# Mutating a minibinder against a phosphotransferase system IIA component

The target was a IIA component from Bacillota, part of the system bacteria use to import and phosphorylate sugars.

Target sequence: MFHFLKKNFELTAPIDGKIIDLSQVPDQIFSGKMAGDGVAIDTTGDIVLAPADGTVILILKTDHAFGMVLKNGTEILVHVGVDTVELNGEGLERLVEEGTCVKVGDPIIKLDRKFIEEKGYSLITSIIITNSEIIKDIKYNEGKMVKAGKNQLIMYKLK

Starting binder, a helical minibinder of 94 residues: NKSQEELSKLFEELKEVLLKFVKDEKSQSNIDLFVIAMLIIRNKEEFIDVAEKFSKDNKLSKEEKEELMKEALEKFEEFQKALKKLEEEKKKKQ

The two are predicted to dock like this:
Amino acid sequence: MFHFLKKNFELTAPIDGKIIDLSQVPDQIFSGKMAGDGVAIDTTGDIVLAPADGTVILILKTDHAFGMVLKNGTEILVHVGVDTVELNGEGLERLVEEGTCVKVGDPIIKLDRKFIEEKGYSLITSIIITNSEIIKDIKYNEGKMVKAGKNQLIMYKLK
Amino acid sequence: NKSQEELSKLFEELKEVLLKFVKDEKSQSNIDLFVIAMLIIRNKEEFIDVAEKFSKDNKLSKEEKEELMKEALEKFEEFQKALKKLEEEKKKKQ
Repeated sequence: MFHFLKKNFELTAPIDGKIIDLSQVPDQIFSGKMAGDGVAIDTTGDIVLAPADGTVILILKTDHAFGMVLKNGTEILVHVGVDTVELNGEGLERLVEEGTCVKVGDPIIKLDRKFIEEKGYSLITSIIITNSEIIKDIKYNEGKMVKAGKNQLIMYKLK
Repeated sequence: NKSQEELSKLFEELKEVLLKFVKDEKSQSNIDLFVIAMLIIRNKEEFIDVAEKFSKDNKLSKEEKEELMKEALEKFEEFQKALKKLEEEKKKKQ
């Protein structure tokens, strides 16, 4: 009824850190919004949580990214770090399997921050709505520190 | 910029390849996630893995899966080449 016409949806911070604009990600696919619209986090945490209720439909083989679909049709990609596929799974560990139904705050990926940073990789993490054509009015507070599973990351509406 | 335009075109072409094999509306709603997952991968082994998952989701026959793999891999390689060219162009402006 009137609720679905005016409903605000949110994504919750999946990892501790500072909200930054996608333009700050040193990867053209993300900074150029080719993957969609969203935000990034300059991370300080080491556990990636589900940013919403939904189904995890894809976890990349090296555990550096996962995709999920929400009940409202929104498709989310969470990509841990930059060029972290090159780690070949070292320092990254999935905590769920593909097909798992999760709730916001459920642990999805554990990362060894010290190991990864010593290897020279950035842990700036991108949170992307990959089907951004179905959404409007994305809002976020650039520069705000967020706690995984607790603080809002993005507010958005469906078209 | 020509390099960014080429990348956007190749993204659309990969999406068109995958759309040929979508069997129902649910799979179509996941299409952008699969396209993006395929393009953020720099590793051919992981690309093949994601394409296998797409094939399983859409219950492709062996022949359909082979056709998908051939066409999608071609676009993946074209995309990676174009991306490398864009990255090299940005280094020249230093």

The target's site combined hydrophobic strand residues (Ile57, Leu58, Leu77) with charged side chains (Lys61, Glu75, Glu98) and a patch around Ile29 and Met34. All structures and binding outcomes here were computed, and none was measured. Each candidate was made from, and compared with, the template: the best design so far, initially the starting binder.

## 1. Val50Met

Binder Val50, in helix 3, grazed target Leu58 and Leu60. Val50Met left the predicted hold on the target about as it was. Methionine packed against Leu60, but binder Asn30 and Asp32 lost contacts, perhaps offsetting the gain.

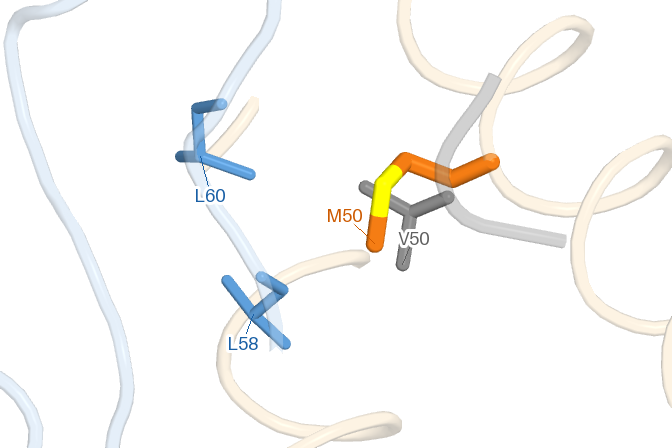
Val50Met beside target Leu58 and Leu60, with the old side chain gray, the new one orange and target residues blue. These views use one predicted model apiece and draw its polar contacts as dashes; some don't hold up in repeat predictions, and the text doesn't count them.

## 2. Lys15Glu

Binder Lys15, in helix 1, only brushed target Glu133. After Lys15Glu, predicted affinity was essentially the same. Glutamate found no lasting partner, suggesting that this position lay too far out for its charge to matter.

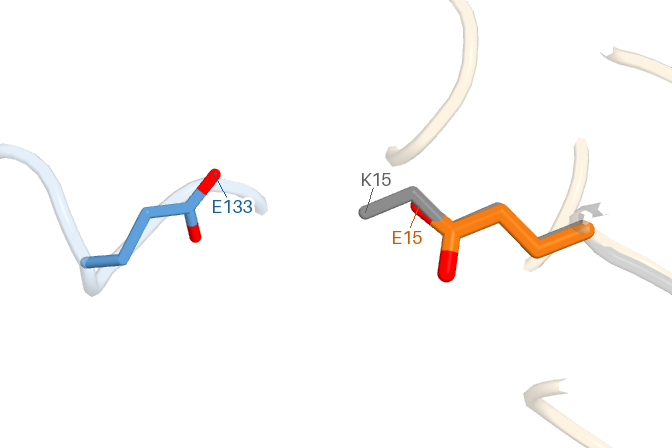
Lys15Glu near target Glu133.

## 3. Leu7Pro

Binder Leu7, in helix 1, rested against target Met34. The modelled interaction suffered with Leu7Pro. Proline still reached Met34, but binder Phe79 lost target Ile29 and binder Ile40 lost target His79. Lacking a backbone amide hydrogen, proline may have distorted the helix and shifted nearby packing.

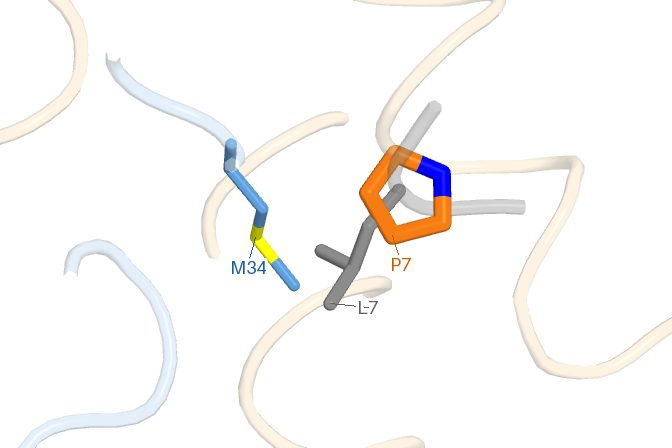
Leu7Pro beside target Met34.

## 4. Leu33Tyr/Lys53Arg

Binder Leu33, in helix 2, nestled among target Ile57, Gly67, Glu75 and Leu77, its backbone hydrogen-bonded to Glu75. Binder Lys53, in helix 3, touched target Leu58, bonded to the Ile59 backbone and formed a salt bridge with Glu98. With both mutations installed, the candidate was predicted to be a far inferior binder.

Tyrosine traded the target's Glu75 for a hydrogen bond to the Gly67 backbone, while arginine kept the salt bridge but switched to the Ile57 backbone. The larger side chains may have fitted poorly, though neither could be blamed individually.

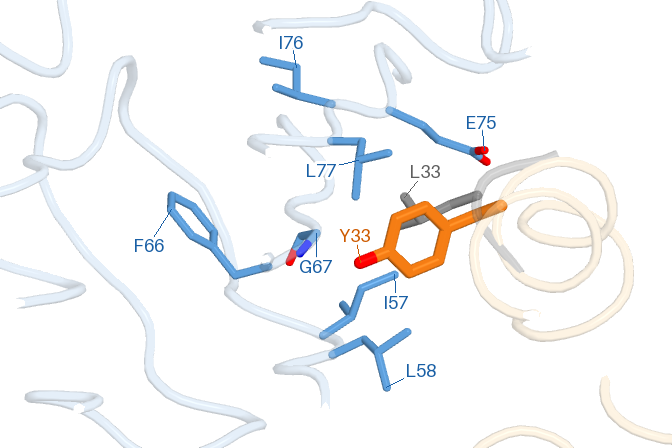
Leu33Tyr among target Ile57, Leu58, Gly67, Glu75 and Leu77.

## 5. Ala37Asn

Binder Ala37, in helix 2, lay just within reach of target Leu58 and Leu60. Swapped into the template, Ala37Asn scarcely altered predicted binding. Asparagine leaned on Leu58, which offered its polar amide little. Binder Glu46 lost its hydrogen bonds to target Thr62 without evident cost.

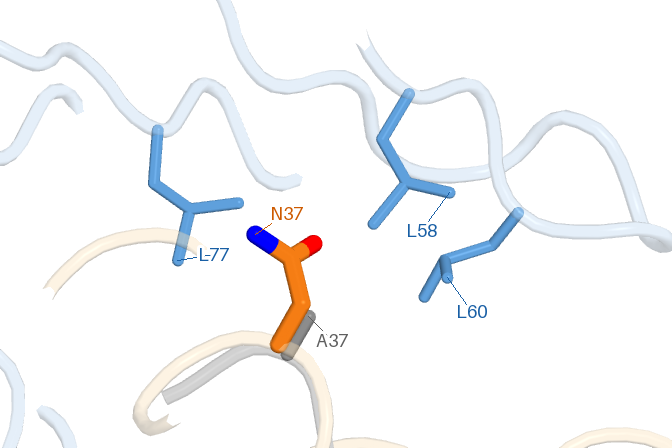
Ala37Asn near target Leu58, Leu60 and Leu77.

## 6. Ile41Tyr

Binder Ile41, in the loop after helix 2, contacted target Leu60. Ile41Tyr left the computed hold roughly unchanged. The ring also reached target His64 and Val85, but binder Ile40 lost target Leu77 and His79, so the added bulk apparently just redistributed the packing.

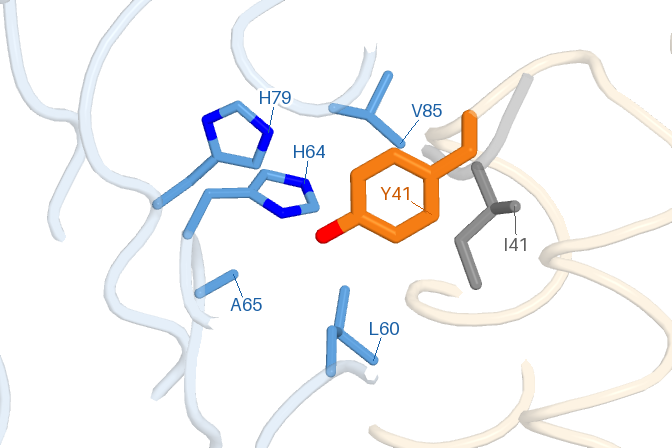
Ile41Tyr with target Leu60, His64, His79 and Val85.

## 7. Gln28His/Glu46Arg

Binder Gln28, in a loop, had no persistent target contact. Binder Glu46, in helix 3, lay against target Leu60 and Lys61 and hydrogen-bonded to the Lys61 and Thr62 backbone and the Thr62 side chain. After these mutations, predicted affinity was much lower.

No reliable bound arrangement emerged, so new contacts could not be read. Placing a positive charge beside target Lys61 was a plausible cause, but histidine's share was unknown.

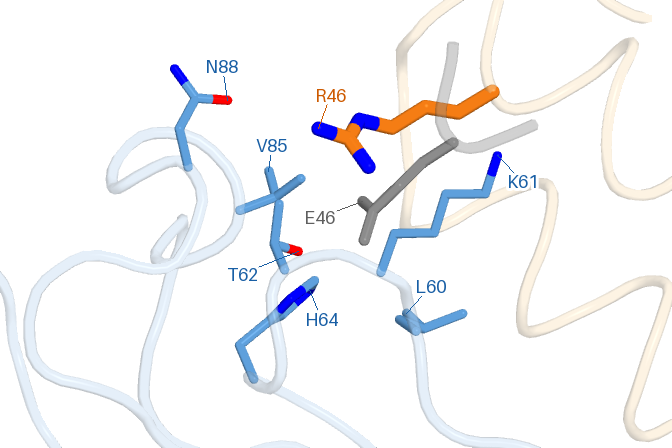
Glu46Arg near target Leu60, Lys61 and Thr62.

## 8. Leu86Phe

Binder Leu86, in helix 4, sat against target Gln28. The modelled interaction was largely unaffected by Leu86Phe. Phenylalanine kept the same partner, suggesting that either hydrophobic shape could serve there.

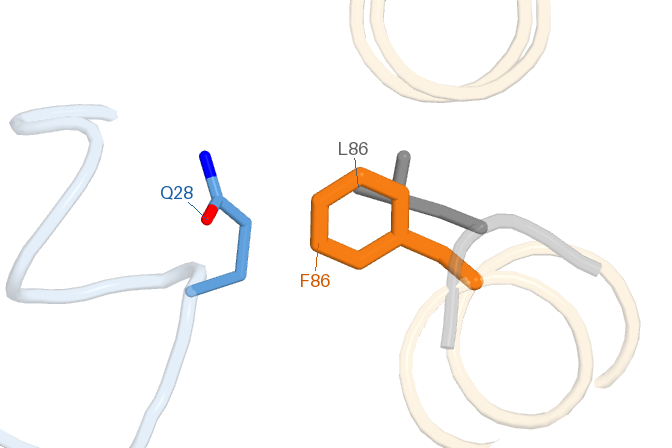
Leu86Phe beside target Gln28.

## 9. Glu46Lys

This mutation changed only binder Glu46, the hydrogen-bond partner of the target's Lys61–Thr62 loop. With Glu46Lys installed, the binder was expected to be greatly inferior. Again the complex could not be modelled with confidence. A carboxylate can accept hydrogen bonds from backbone amides, whereas lysine, like arginine, cannot and would probably repel target Lys61.

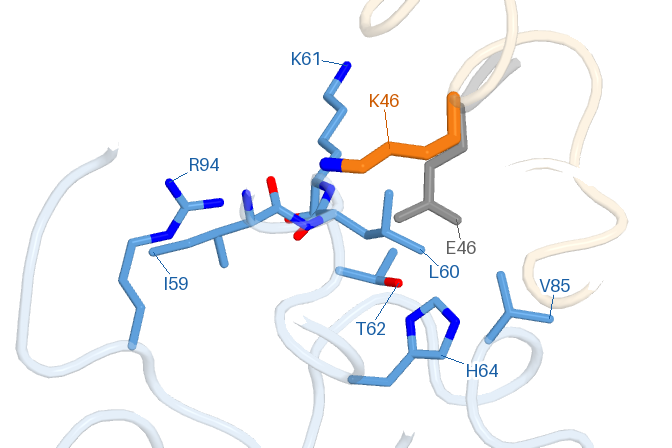
Glu46Lys, laid onto the template's pose, near target Leu60, Lys61 and Thr62.

## 10. Ala37Lys/Glu46Asp

Binder Ala37 had skimmed target Leu58 and Leu60, while binder Glu46 gripped the Lys61–Thr62 loop. Introduced together, Ala37Lys and Glu46Asp severely impaired predicted binding, and the binder's placement became uncertain. Aspartate kept the charge but may have been too short; alternatively, lysine may have crowded the target's leucines. The pair could not separate these explanations.

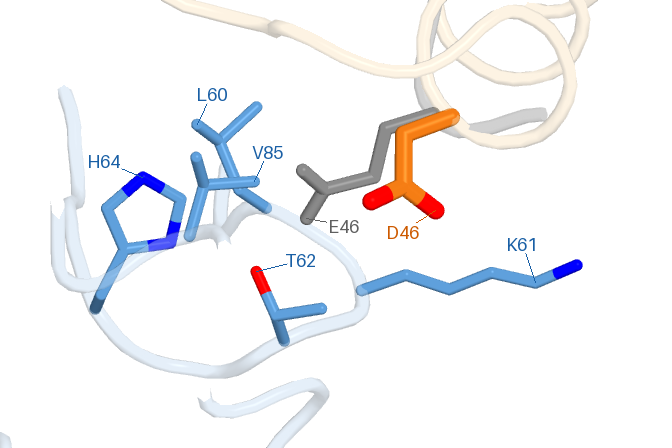
Glu46Asp near target Leu60, Lys61 and Thr62.

## 11. Phe11Lys/Lys90Gln

Binder Phe11, in helix 1, made glancing contact with target Met34, and binder Lys90, in helix 4, lay against target Gln28. Phe11Lys/Lys90Gln made the predicted hold much tighter, and this candidate became the template.

Lys11 packed along target Met34 and hydrogen-bonded to its backbone, whereas Gln90 only grazed target Gln28. Elsewhere, the binder's Asp32 backbone bonded to target Glu75, and binder Phe34 met target Ile57. Lysine's greasy stem and hydrogen-donating tip plausibly suited Met34, but neither mutation was tested alone.

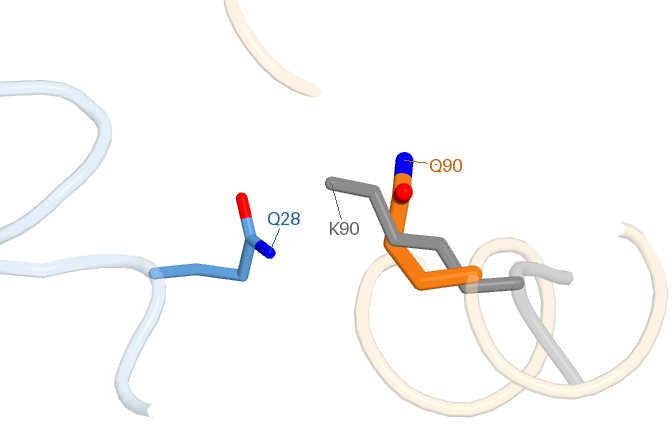
Lys90Gln beside target Gln28.

## 12. Lys53Tyr

In the new template, binder Lys53 bonded to the target's Ile59 backbone and formed a salt bridge with Glu98. After Lys53Tyr, computed affinity fell sharply. Tyrosine made neither interaction, merely brushing target Ile57 and Glu98. Since the arginine candidate had kept the salt bridge yet also fared badly, both lysine's charge and its fit to Ile59 may have mattered.

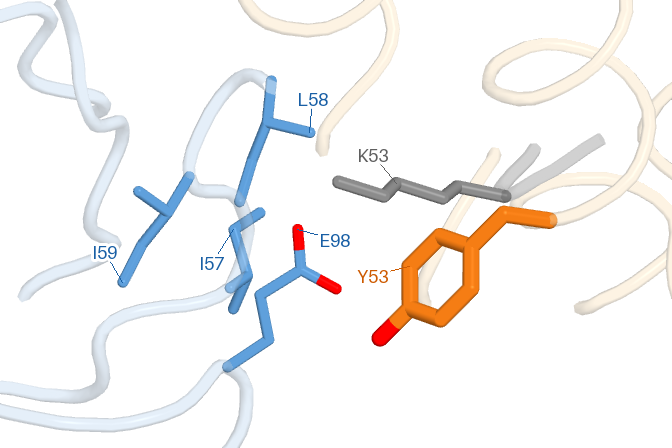
Lys53Tyr near target Ile57, Ile59 and Glu98.

## 13. Leu7Phe/Glu45Pro

Binder Leu7 contacted target Met34, and binder Glu45, in helix 3, formed a salt bridge with target Lys61. The predicted interaction suffered heavily with Leu7Phe/Glu45Pro. Phenylalanine reached both Ile29 and Met34 on the target, but proline had no stable contact. The missing salt bridge, a disturbed helix or the bulkier ring could each have contributed.

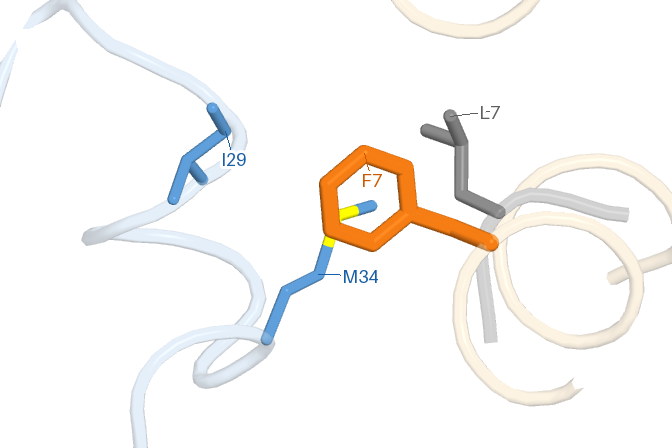
Leu7Phe with target Ile29 and Met34.

## 14. Gln4Lys

Binder Gln4, early in helix 1, sat at the fringe of target Gln28. With Gln4Lys installed, the candidate was predicted to be a roughly equivalent binder. Lysine settled on no target residue, consistent with a peripheral position.

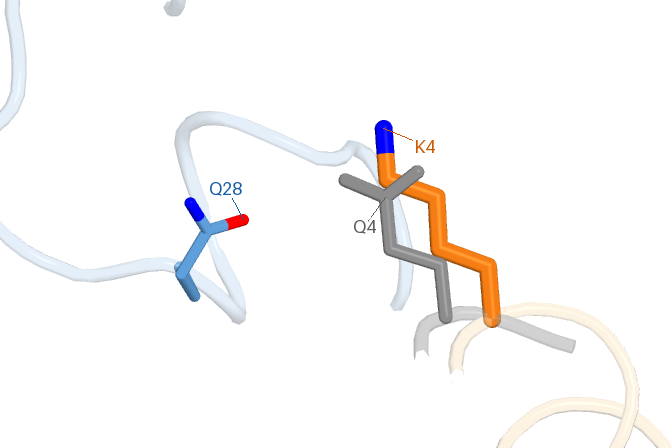
Gln4Lys near target Gln28.

## 15. Ala37Ser

Binder Ala37 now packed against target Leu58. Swapped into the template, Ala37Ser made little difference to modelled binding. Serine preserved that contact; like asparagine, it was apparently compact enough to fit.

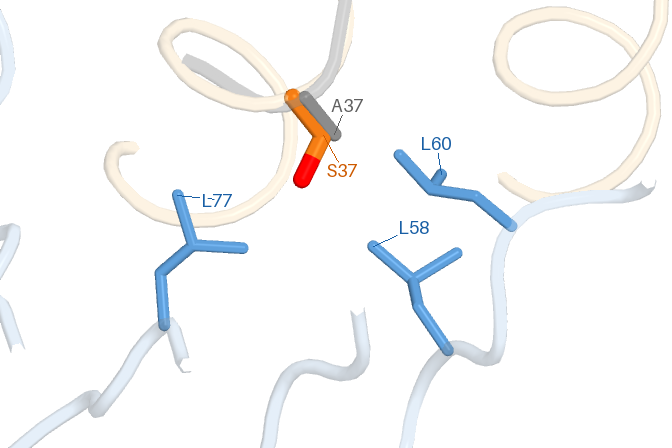
Ala37Ser near target Leu58, Leu60 and Leu77.

## 16. Asp49Ala

Binder Asp49, in helix 3, lightly touched target Lys61. Asp49Ala left the predicted hold much as before. Alanine made no regular contact, and binder Glu45 and Glu46 probably already supplied the negative charge that Lys61 favored.

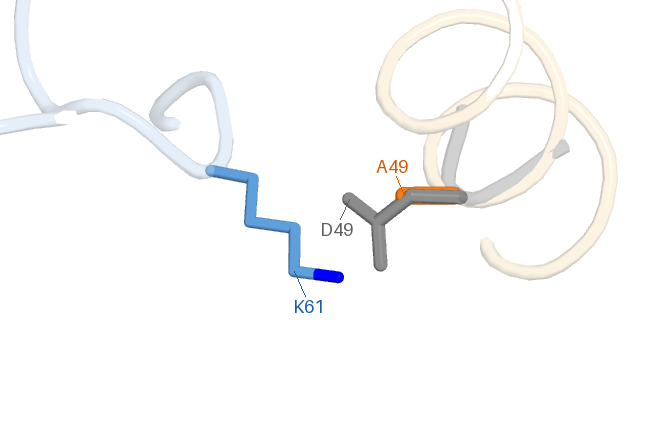
Asp49Ala near target Lys61.

## 17. Arg42Pro

Binder Arg42, in the loop between helices 2 and 3, formed salt bridges with target Asp27 and Asp83 and lay against Val85. After Arg42Pro, predicted affinity was higher, and the mutation was kept.

Proline gave up the salt bridges and hardly reached target Val85, so its own contacts did not explain the gain. It may have stiffened the loop helpfully: binder Ile41 regained target Leu60, and binder Glu46 regained the target's Thr62 backbone.

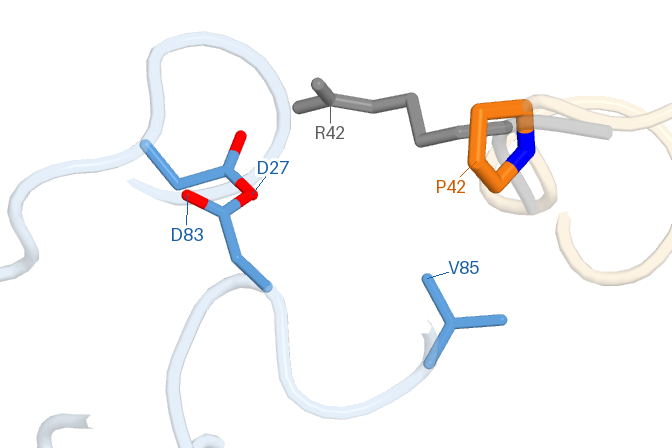
Arg42Pro near target Asp27, Asp83 and Val85.

## What the predictions favored

The best design carried Phe11Lys/Arg42Pro/Lys90Gln. It was predicted to bind far better than the starting binder, with a confidently modelled interface.

Final sequence: NKSQEELSKLKEELKEVLLKFVKDEKSQSNIDLFVIAMLIIPNKEEFIDVAEKFSKDNKLSKEEKEELMKEALEKFEEFQKALKKLEEEQKKKQ

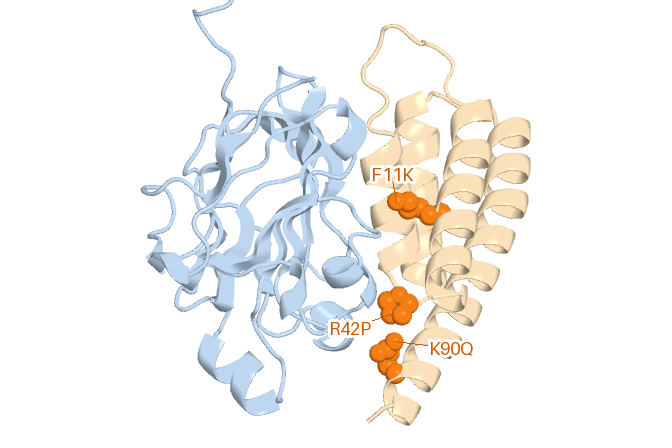
The final complex, with the target pale blue, the binder pale orange and side chains that differ from the start as orange spheres.

The predictions favored a hydrophobic center, with binder Leu33, Phe34, Ile36 and Ile40 covering target Ile57, Leu58, Leu77 and their neighbors, and backbone hydrogen bonds from binder positions 32 and 33 to target Glu75. Binder Ala37 tolerated compact polar replacements. Binder Leu7, Lys11, Phe79 and Leu83 covered the target's Ile29–Met34 patch, although Lys11 shared its credit with Gln90.

The clearest polar preferences were binder Glu46 for the target's Lys61–Thr62 loop and binder Lys53 for target Ile59 and Glu98, with binder Glu45 also pairing with Lys61. Proline was favored at binder loop position 42, even at the cost of salt bridges.

The predictions argued against a positive charge at binder position 46, tyrosine at 53 and proline at helical position 7. Tyr33, Lys37, Pro45 and the other substitutions seen only in unfavorable pairs remained suspect rather than individually ruled out. The changes tried at binder positions 4, 15, 41, 49, 50 and 86 offered little predicted benefit, even when they added contacts.